# Side chains at the interface of a minibinder and Pcc1

The target was the transcription factor Pcc1 from Methanomicrobiales.

Target sequence: MSSPLRMPYEAVFEFKTPMAVRIFESVVPESEDMGRSFASVKLEGENRISLFVQAEDVSALRAALNTWLRLINIADEMQEVVNP

Starting minibinder sequence: PDILAALRYAVRAGEEASSDPNADVVVDAGPGSNPFGVRVRVEIRRLASNIVRIRIVFIDDDDGDEEEERIYILRLPPGSRNSLELLRRLFLN

The two are predicted to dock like this:
Amino acid sequence: MSSPLRMPYEAVFEFKTPMAVRIFESVVPESEDMGRSFASVKLEGENRISLFVQAEDVSALRAALNTWLRLINIADEMQEVVNP
Amino acid sequence: PDILAALRYAVRAGEEASSDPNADVVVDAGPGSNPFGVRVRVEIRRLASNIVRIRIVFIDDDDGDEEEERIYILRLPPGSRNSLELLRRLFLN
């Protein structure tokens, strides 16, 4: 709904895993407006997570991706340890 | 495997596979030729001048099933050029 003219850089990451629900619950963010970027996480069925990021420029996009992909990666690693 | 490590591998593999920053790339690497210990398939495809998709698949050699699939879609403003330089800036430094 927000105008893409302000945050024209976008990225979508899809991550297929049987642990998708547990990972989603671990990282479910409220909408985070970091000023220069916005990110949201969405659960697609029971086995897929989608991360959507918008940003003002490449630097903001990179920072947001590093933050959110790291969070998802940590949550995924914790699920593999606890639920082998 | 580590999501960021896999993505860095995919971008580097794409650079090594083609000197043309706009070419579609497919790399299929066995367990002994990548850092993850499983077969890895990387696809980088230019969907439009400002849209690129990176697909990374980890494949279990024992039964050949795809165990994990990761898809990245990057959309730049219209009129922007997508390039390996942008991917490098995003994921490699």

Every structure and every effect on binding described here was predicted by computation, and none was measured.

## The binder's helices and loops

Trial 1 made the mutation R89Q in the binder's second helix, and computed binding stayed about level with that of the starting design. The arginine had rested against target V58 and made a backbone hydrogen bond to target R62. Glutamine kept the contact with V58 but lost the bond, so neither that bond nor the positive charge seemed essential. The starting design remained the template, meaning the best design so far, on which the next mutation was made.

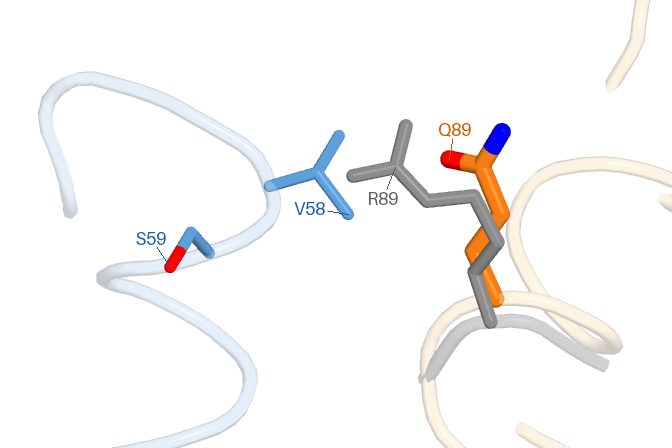
Binder mutation R89Q, with the old side chain in gray, the new one in orange, and target V58 and S59 in blue. Each close-up shows one of several predicted models, with close polar atoms joined by dashes; the text goes by what most predictions agree on, which may be fewer bonds.

In trial 2, L4Y in the binder's first helix was predicted to be harmless. Leucine had leaned on target L69. Tyrosine did the same, reached target R70 as well, and formed a hydrogen bond to the backbone of target N66. Added contacts need not add up to an advantage, perhaps because a polar group must give up bonds to water before it can bond to a protein. The template kept its leucine.

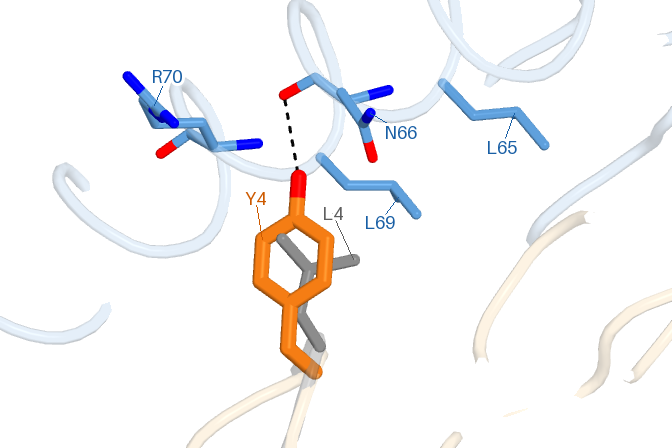
Binder mutation L4Y beside target L65, N66, L69 and R70.

Trial 3 tested P77V, in the loop after the binder's fourth strand, and came out even in the prediction. Proline had nestled against target P8 and Y9. Valine gave up Y9, stayed against P8, and gained a backbone hydrogen bond with it. Unlike proline, valine has a backbone NH to donate, and the new bond may have offset the lost packing. The mutation was not kept.

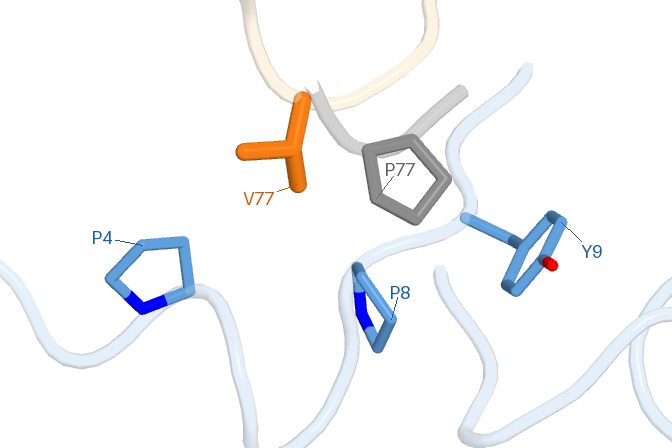
Binder mutation P77V with target P4, P8 and Y9.

With P1E at the binder's N terminus, trial 4 left computed binding essentially unchanged. Proline had only grazed target N73, and glutamate did no more. A charge with so little contact presumably stayed in water, and the template was retained.

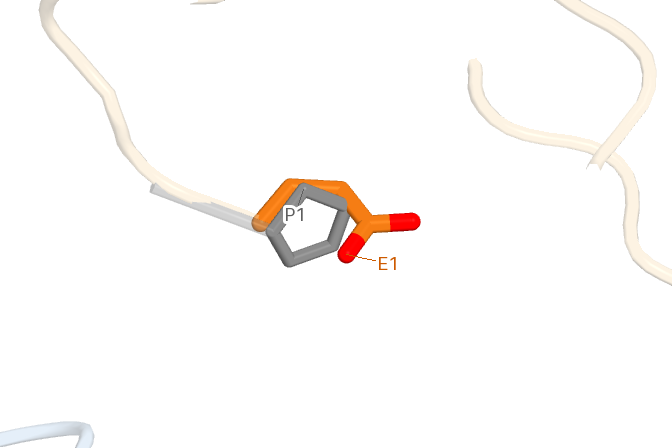
Binder mutation P1E, with no target residue near enough to be drawn.

Trial 5 introduced L76P in the loop after the fourth strand, and the variant was neither a better nor a poorer predicted binder. Leucine had lain against the ring of target Y9, which the shorter proline hardly reached. That contact appeared dispensable here, possibly because binder P77 also lay against Y9. Leucine stayed in the template.

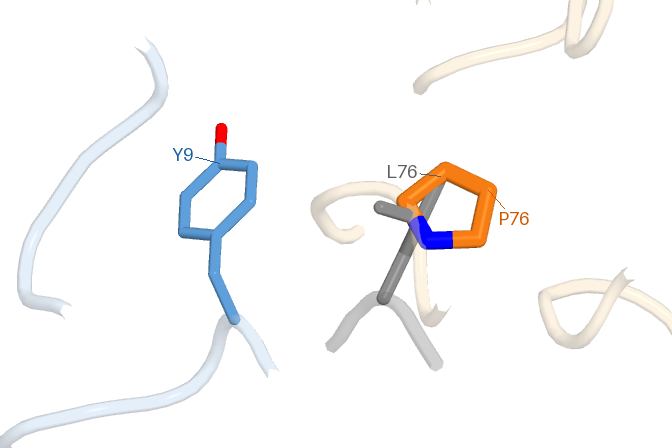
Binder mutation L76P next to target Y9.

The mutation in trial 6, I3V in the first helix, was predicted to be harmless. Isoleucine had sat among target F13, F15, L69, I72 and N73, a mostly nonpolar patch where a target strand met a helix, with its backbone hydrogen-bonded to N73. Valine, one carbon smaller, lost only the contact with I72. It apparently covered enough of the patch to stand in for isoleucine, but it was not adopted.

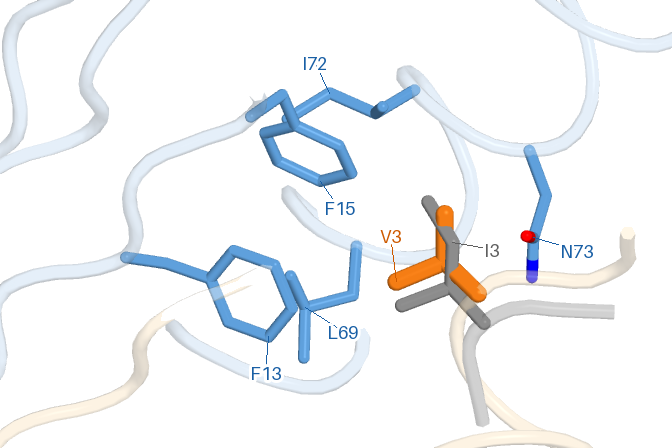
Binder mutation I3V among target F13, F15, L69, I72 and N73.

## The strand that pairs with the target

Trial 7 placed I73K in the binder's fourth strand, and computed binding held steady. This strand ran alongside a target strand, with position 73 joined to target V12 by backbone hydrogen bonding. Lysine preserved the link, although binder L76 slipped off target Y9. Because the pairing used main-chain atoms, it could plausibly accept a very different side chain. The template did not change.

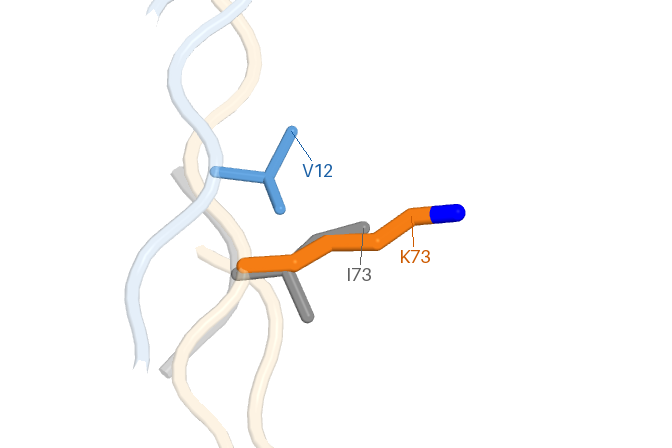
Binder mutation I73K opposite target V12.

Trial 8 made R70I in the same strand and came out far ahead in the prediction. The binder's arginine had only brushed target E14 and F15, whereas isoleucine settled against the rings of target F13 and F15. A branched hydrocarbon suits both a strand and an aromatic surface, and it avoids the cost of drawing a charge out of water, which probably explains much of the gain.

The surroundings shifted too. Binder E68 gained packing against target F15 and T17, along with a hydrogen bond to T17. Binder I3, Y72 and R89 lost their contacts with target L69, F13 and V58, respectively. The R70I design became the template.

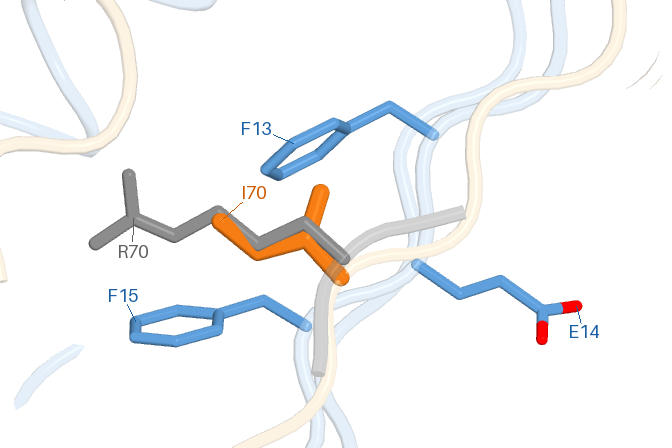
Binder mutation R70I with target F13, E14 and F15.

In trial 9, E68D, also in the fourth strand, sent computed binding sharply down. Glutamate had stretched across target F15 and T17 and hydrogen-bonded to T17, despite lying near the like charge of target D76. Aspartate lost these contacts and merely skimmed target K16. Binder E69 also stopped leaning on K16, while binder R89 regained target V58. Both acids carry the same charge, so the likely cause was reach: one methylene less left the side chain short of its partners. E68 was retained.

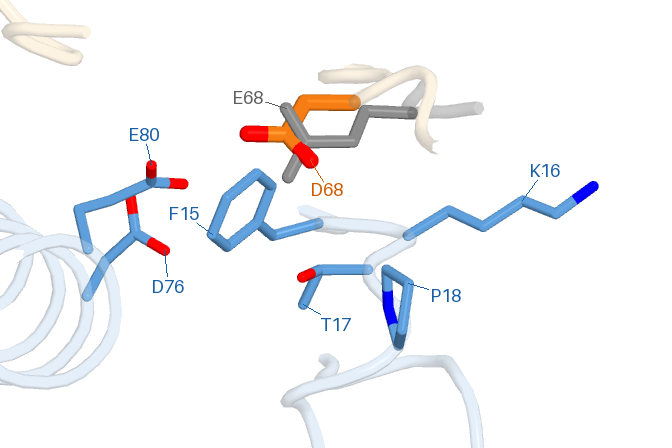
Binder mutation E68D near target F15, K16, T17, P18 and D76.

## The N-terminal region and the loop after the fourth strand

Trial 10 combined D2N, near the binder's N terminus, with I59S in its third strand, and the pair came out level in the prediction. Aspartate had hydrogen-bonded to target N73 while sitting close to the negative charge of target E77. Asparagine made only glancing contact with either, so a lost bond may have been balanced by relief from repulsion. Binder position 59 had no lasting contact with the target in either form, and binder L90 came away from target L61. The separate effects of the mutations were unknown, and neither was carried forward.

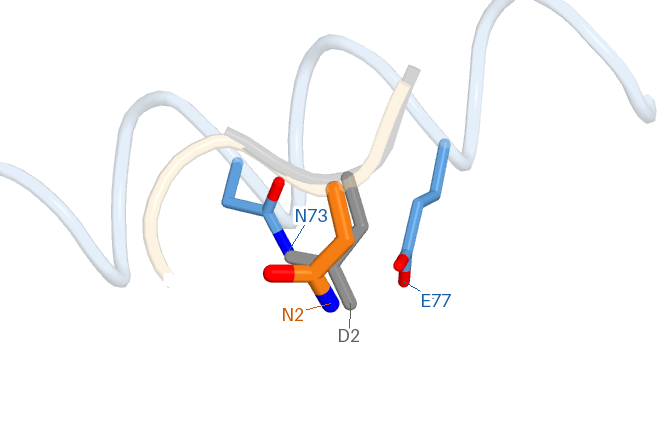
Binder mutation D2N with target N73 and E77.

Trial 11 tried P77R in the loop after the fourth strand and gave a poorer predicted binder. Where proline had fitted against target P8 and Y9, arginine scarcely met them. Farther away, binder E68 lost its packing and hydrogen bond with target T17, while binder Y72 regained target F13. Valine, on the earlier template, had kept P8 and added a backbone bond, which suggested that this position needed some hold on the target but not necessarily proline. The loss at T17 may also have contributed. The template kept P77.

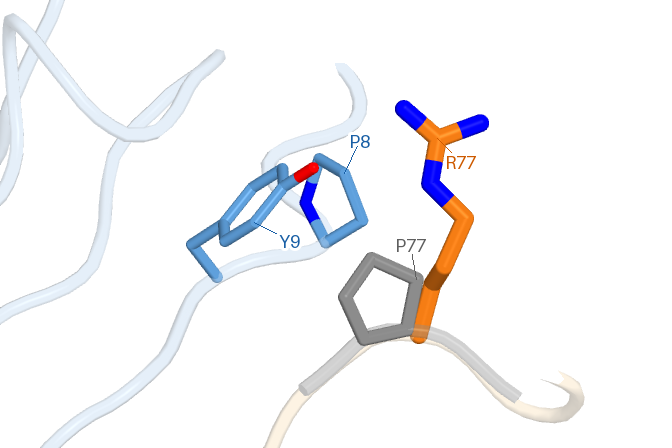
Binder mutation P77R beside target P8 and Y9.

Trial 12 repeated I3V, now on the template carrying R70I, and computed binding again stayed about the same. Valine held on to target F13 and F15 and kept the backbone hydrogen bond to target N73, but no longer pressed against target I72 or N73. Binder E68 also ceased to lie close to the like charge of target D76. Covering the aromatic part of the patch seemed sufficient here, and the template was left as it was.

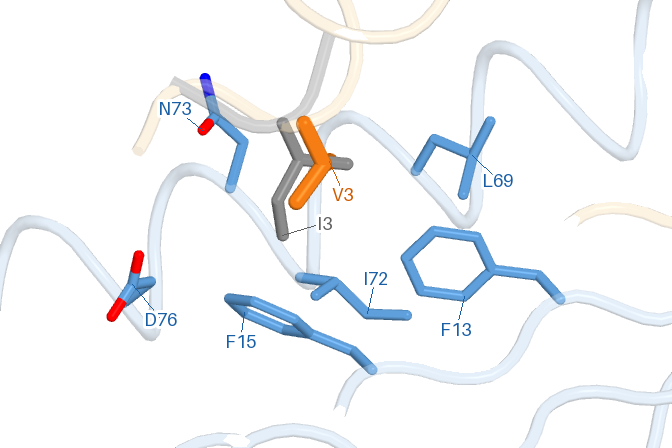
Binder mutation I3V with target F13, F15, L69, I72, N73 and D76.

At the same position, trial 13 made I3S, which was predicted to be very harmful. Of isoleucine's contacts, serine kept only the one with target F13, and the backbone bond to target N73 disappeared as well. Binder E68 lost its packing against target T17, and binder E69 lost its salt bridge with target R48. Binder Y72 returned to F13 and binder D2 was no longer near target E77, but these shifts did not compensate. A small polar side chain probably left the nonpolar patch poorly covered, and the mutation was dropped.

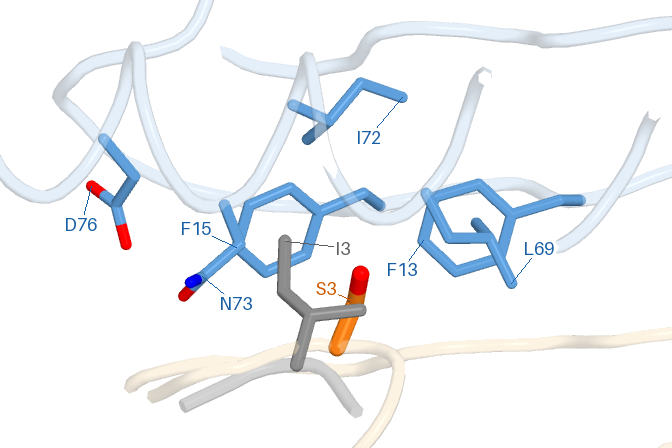
Binder mutation I3S facing target F13, F15, L69, I72 and N73.

Trial 14 paired I3P in the first helix with I73T in the fourth strand, and computed binding went up. Proline sat against target F13 and N73, without isoleucine's contacts to target F15 and I72 or its backbone bond to N73. Its neighbors adjusted: binder P1 now lay against F15, and binder D2 exchanged its hydrogen bond to N73 for packing and was no longer close to target E77. Threonine at binder position 73 kept the backbone pairing with target V12.

Proline is nonpolar and often fits well at the start of a helix, while threonine suits a strand and tolerates water better than isoleucine. Either could have helped, and since neither was tried alone, the credit belonged to the pair. Both entered the template.

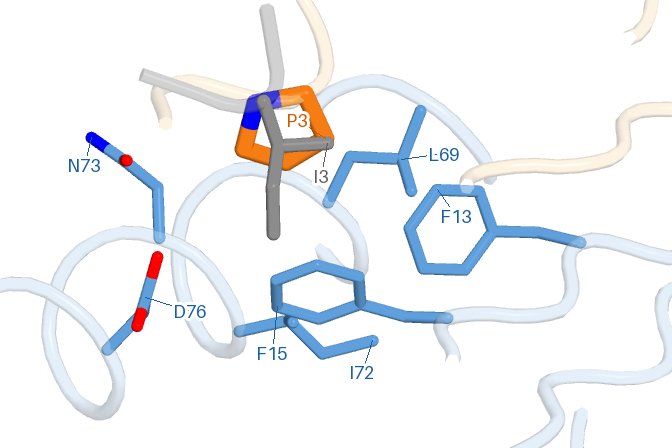
Binder mutation I3P among target F13, F15, L69, I72 and N73.

Trial 15 joined P3Y in the first helix to E69Y in the fourth strand and came out behind in the prediction. Tyrosine at position 3 reached target F15, I72 and D76 and restored the backbone bond to target N73, but left target F13. Tyrosine at position 69 kept the backbone pairing with target K16 and leaned on that residue, at the expense of the salt bridge to target R48.

Binder P1 and E68 both lost target F15, E68 picked up target P18, and binder D2 went back from packing against N73 to hydrogen-bonding with it. The bulky ring at position 3 may have displaced its neighbors, or the missing salt bridge may have mattered, but the trial could not separate these explanations. Neither mutation was kept.

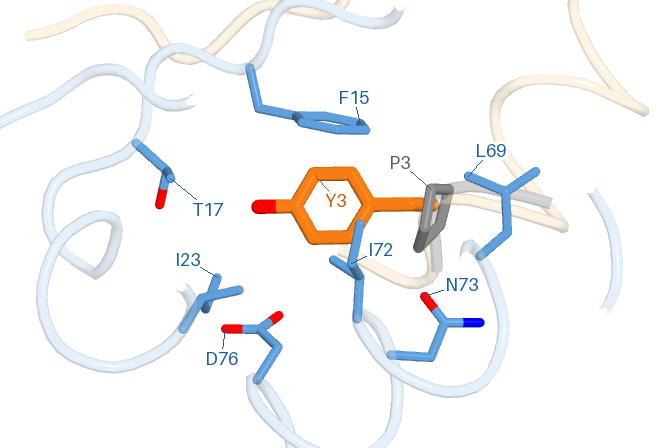
Binder mutation P3Y with target F15, T17, I72, N73 and D76.

In trial 16, L4W and L7I, both in the first helix, were together predicted to be harmless. Tryptophan kept leucine's contact with target L69 and spread onto target L65 and N66, while binder position 7 made no persistent contact before or after. As with tyrosine earlier, a larger ring at position 4 touched more of the target helix without an evident benefit. The template kept both leucines.

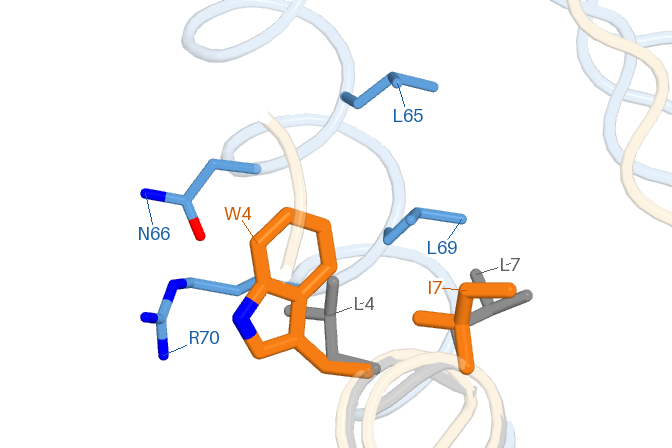
Binder mutations L4W and L7I with target L65, N66, L69 and R70.

## Side chains along the binder's strands

Trial 17 made Y72F in the fourth strand and produced a better predicted binder. In the template, tyrosine had made only faint contact with target V12. Phenylalanine tucked against target A11, F13 and L65, a nonpolar group drawn from both strand and helix. The two side chains differ only by a hydroxyl, which is costly to bury without a hydrogen-bond partner, so removing it probably let the ring settle in. Y72F was added to the template.

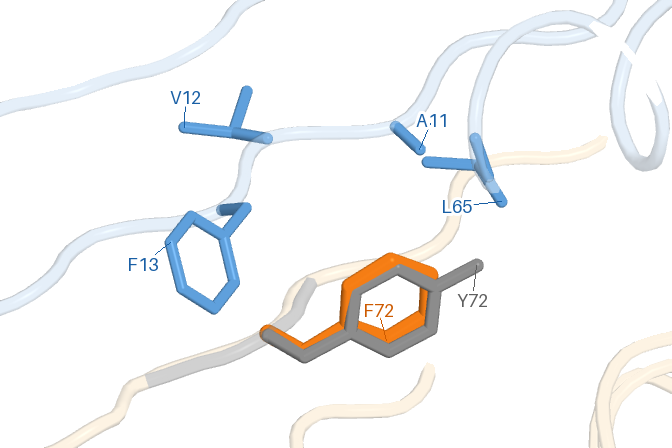
Binder mutation Y72F with target A11, V12, F13 and L65.

Farther along that strand, R75M in trial 18 made no appreciable difference to computed binding. Arginine had paired with target E10 through the backbone, lain along its side chain and formed a salt bridge with it. Methionine kept the pairing and packing, lost the bridge, and added contact with target A11. The bridge may have been worth little, as is common when water competes for the charges, or the new packing may have replaced it. Arginine stayed.

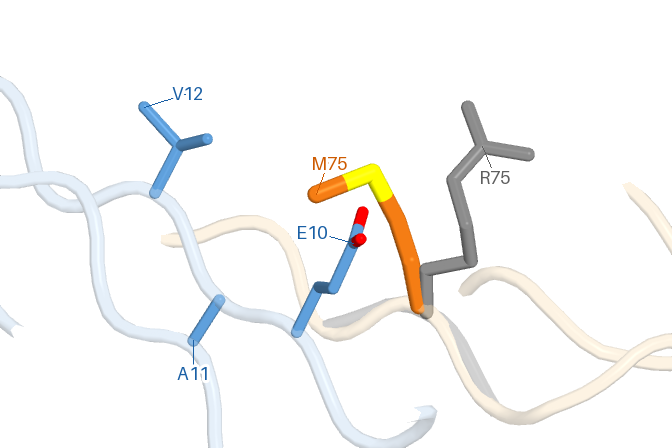
Binder mutation R75M alongside target E10, A11 and V12.

Trial 19 tested F58L in the binder's third strand and finished level with the template in the prediction. Neither side chain was in sustained contact with the target, which was consistent with the lack of an effect. The mutation was not taken up.

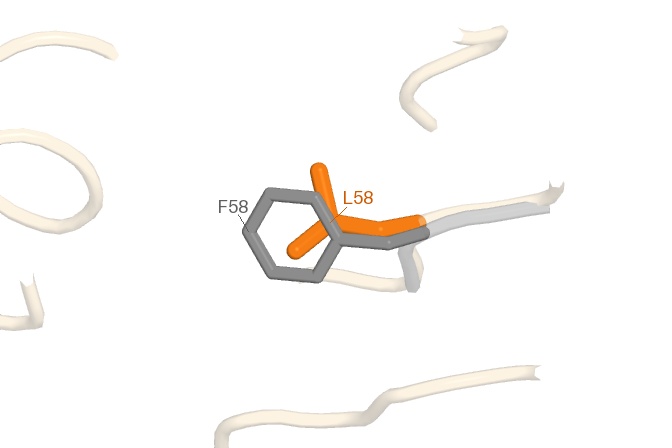
Binder mutation F58L, with no target residue close enough to appear.

## The interface as a whole

The best design overall was the template from trial 17, which carried I3P, R70I, Y72F and I73T. It came out far ahead of the starting design in the prediction, and its interface was modelled with confidence.

Final sequence: PDPLAALRYAVRAGEEASSDPNADVVVDAGPGSNPFGVRVRVEIRRLASNIVRIRIVFIDDDDGDEEEEIIFTLRLPPGSRNSLELLRRLFLN

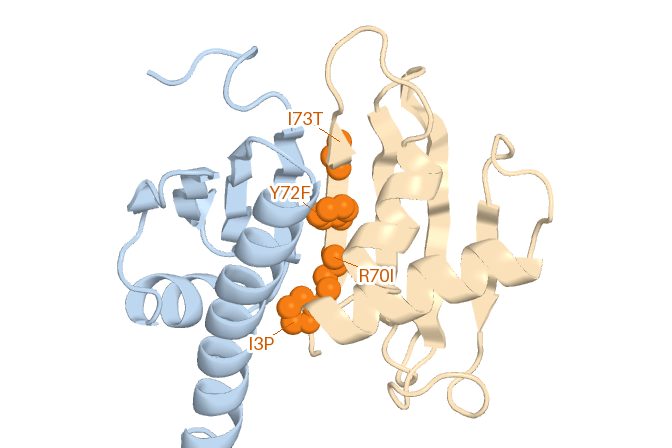
The whole final complex, with the target in pale blue, the binder in pale orange, and the side chains that differ from the start as orange spheres.

The predictions favored a binder that paired a strand with Pcc1 and covered the nonpolar surface beside it. Binder positions 69, 71, 73 and 75 supplied backbone hydrogen bonds to target K16, E14, V12 and E10, and positions 73 and 75 accepted quite different side chains. The intervening positions 70 and 72 did best with purely nonpolar ones: isoleucine against target F13 and F15, and phenylalanine against target A11, F13 and L65. Binder position 68 called for the length of glutamate, apparently to reach target F15 and T17.

Around that strand, the predictions favored a compact nonpolar residue at binder position 3, whether isoleucine, valine or, in company with T73, proline. At binder position 77 they favored proline or valine, both of which stayed against target P8. Binder L86 and L90 extended the final interface over target Y9, V58, L61, R62 and L65, although no trial varied them.

The choices to avoid, by these predictions, were arginine at binder position 70 or 77, tyrosine at 72, aspartate at 68, serine at 3, and the combination of tyrosines at 3 and 69. Larger rings at position 4 brought no computed gain. What seemed to count most was a close, chemically matched fit around target F13 and F15.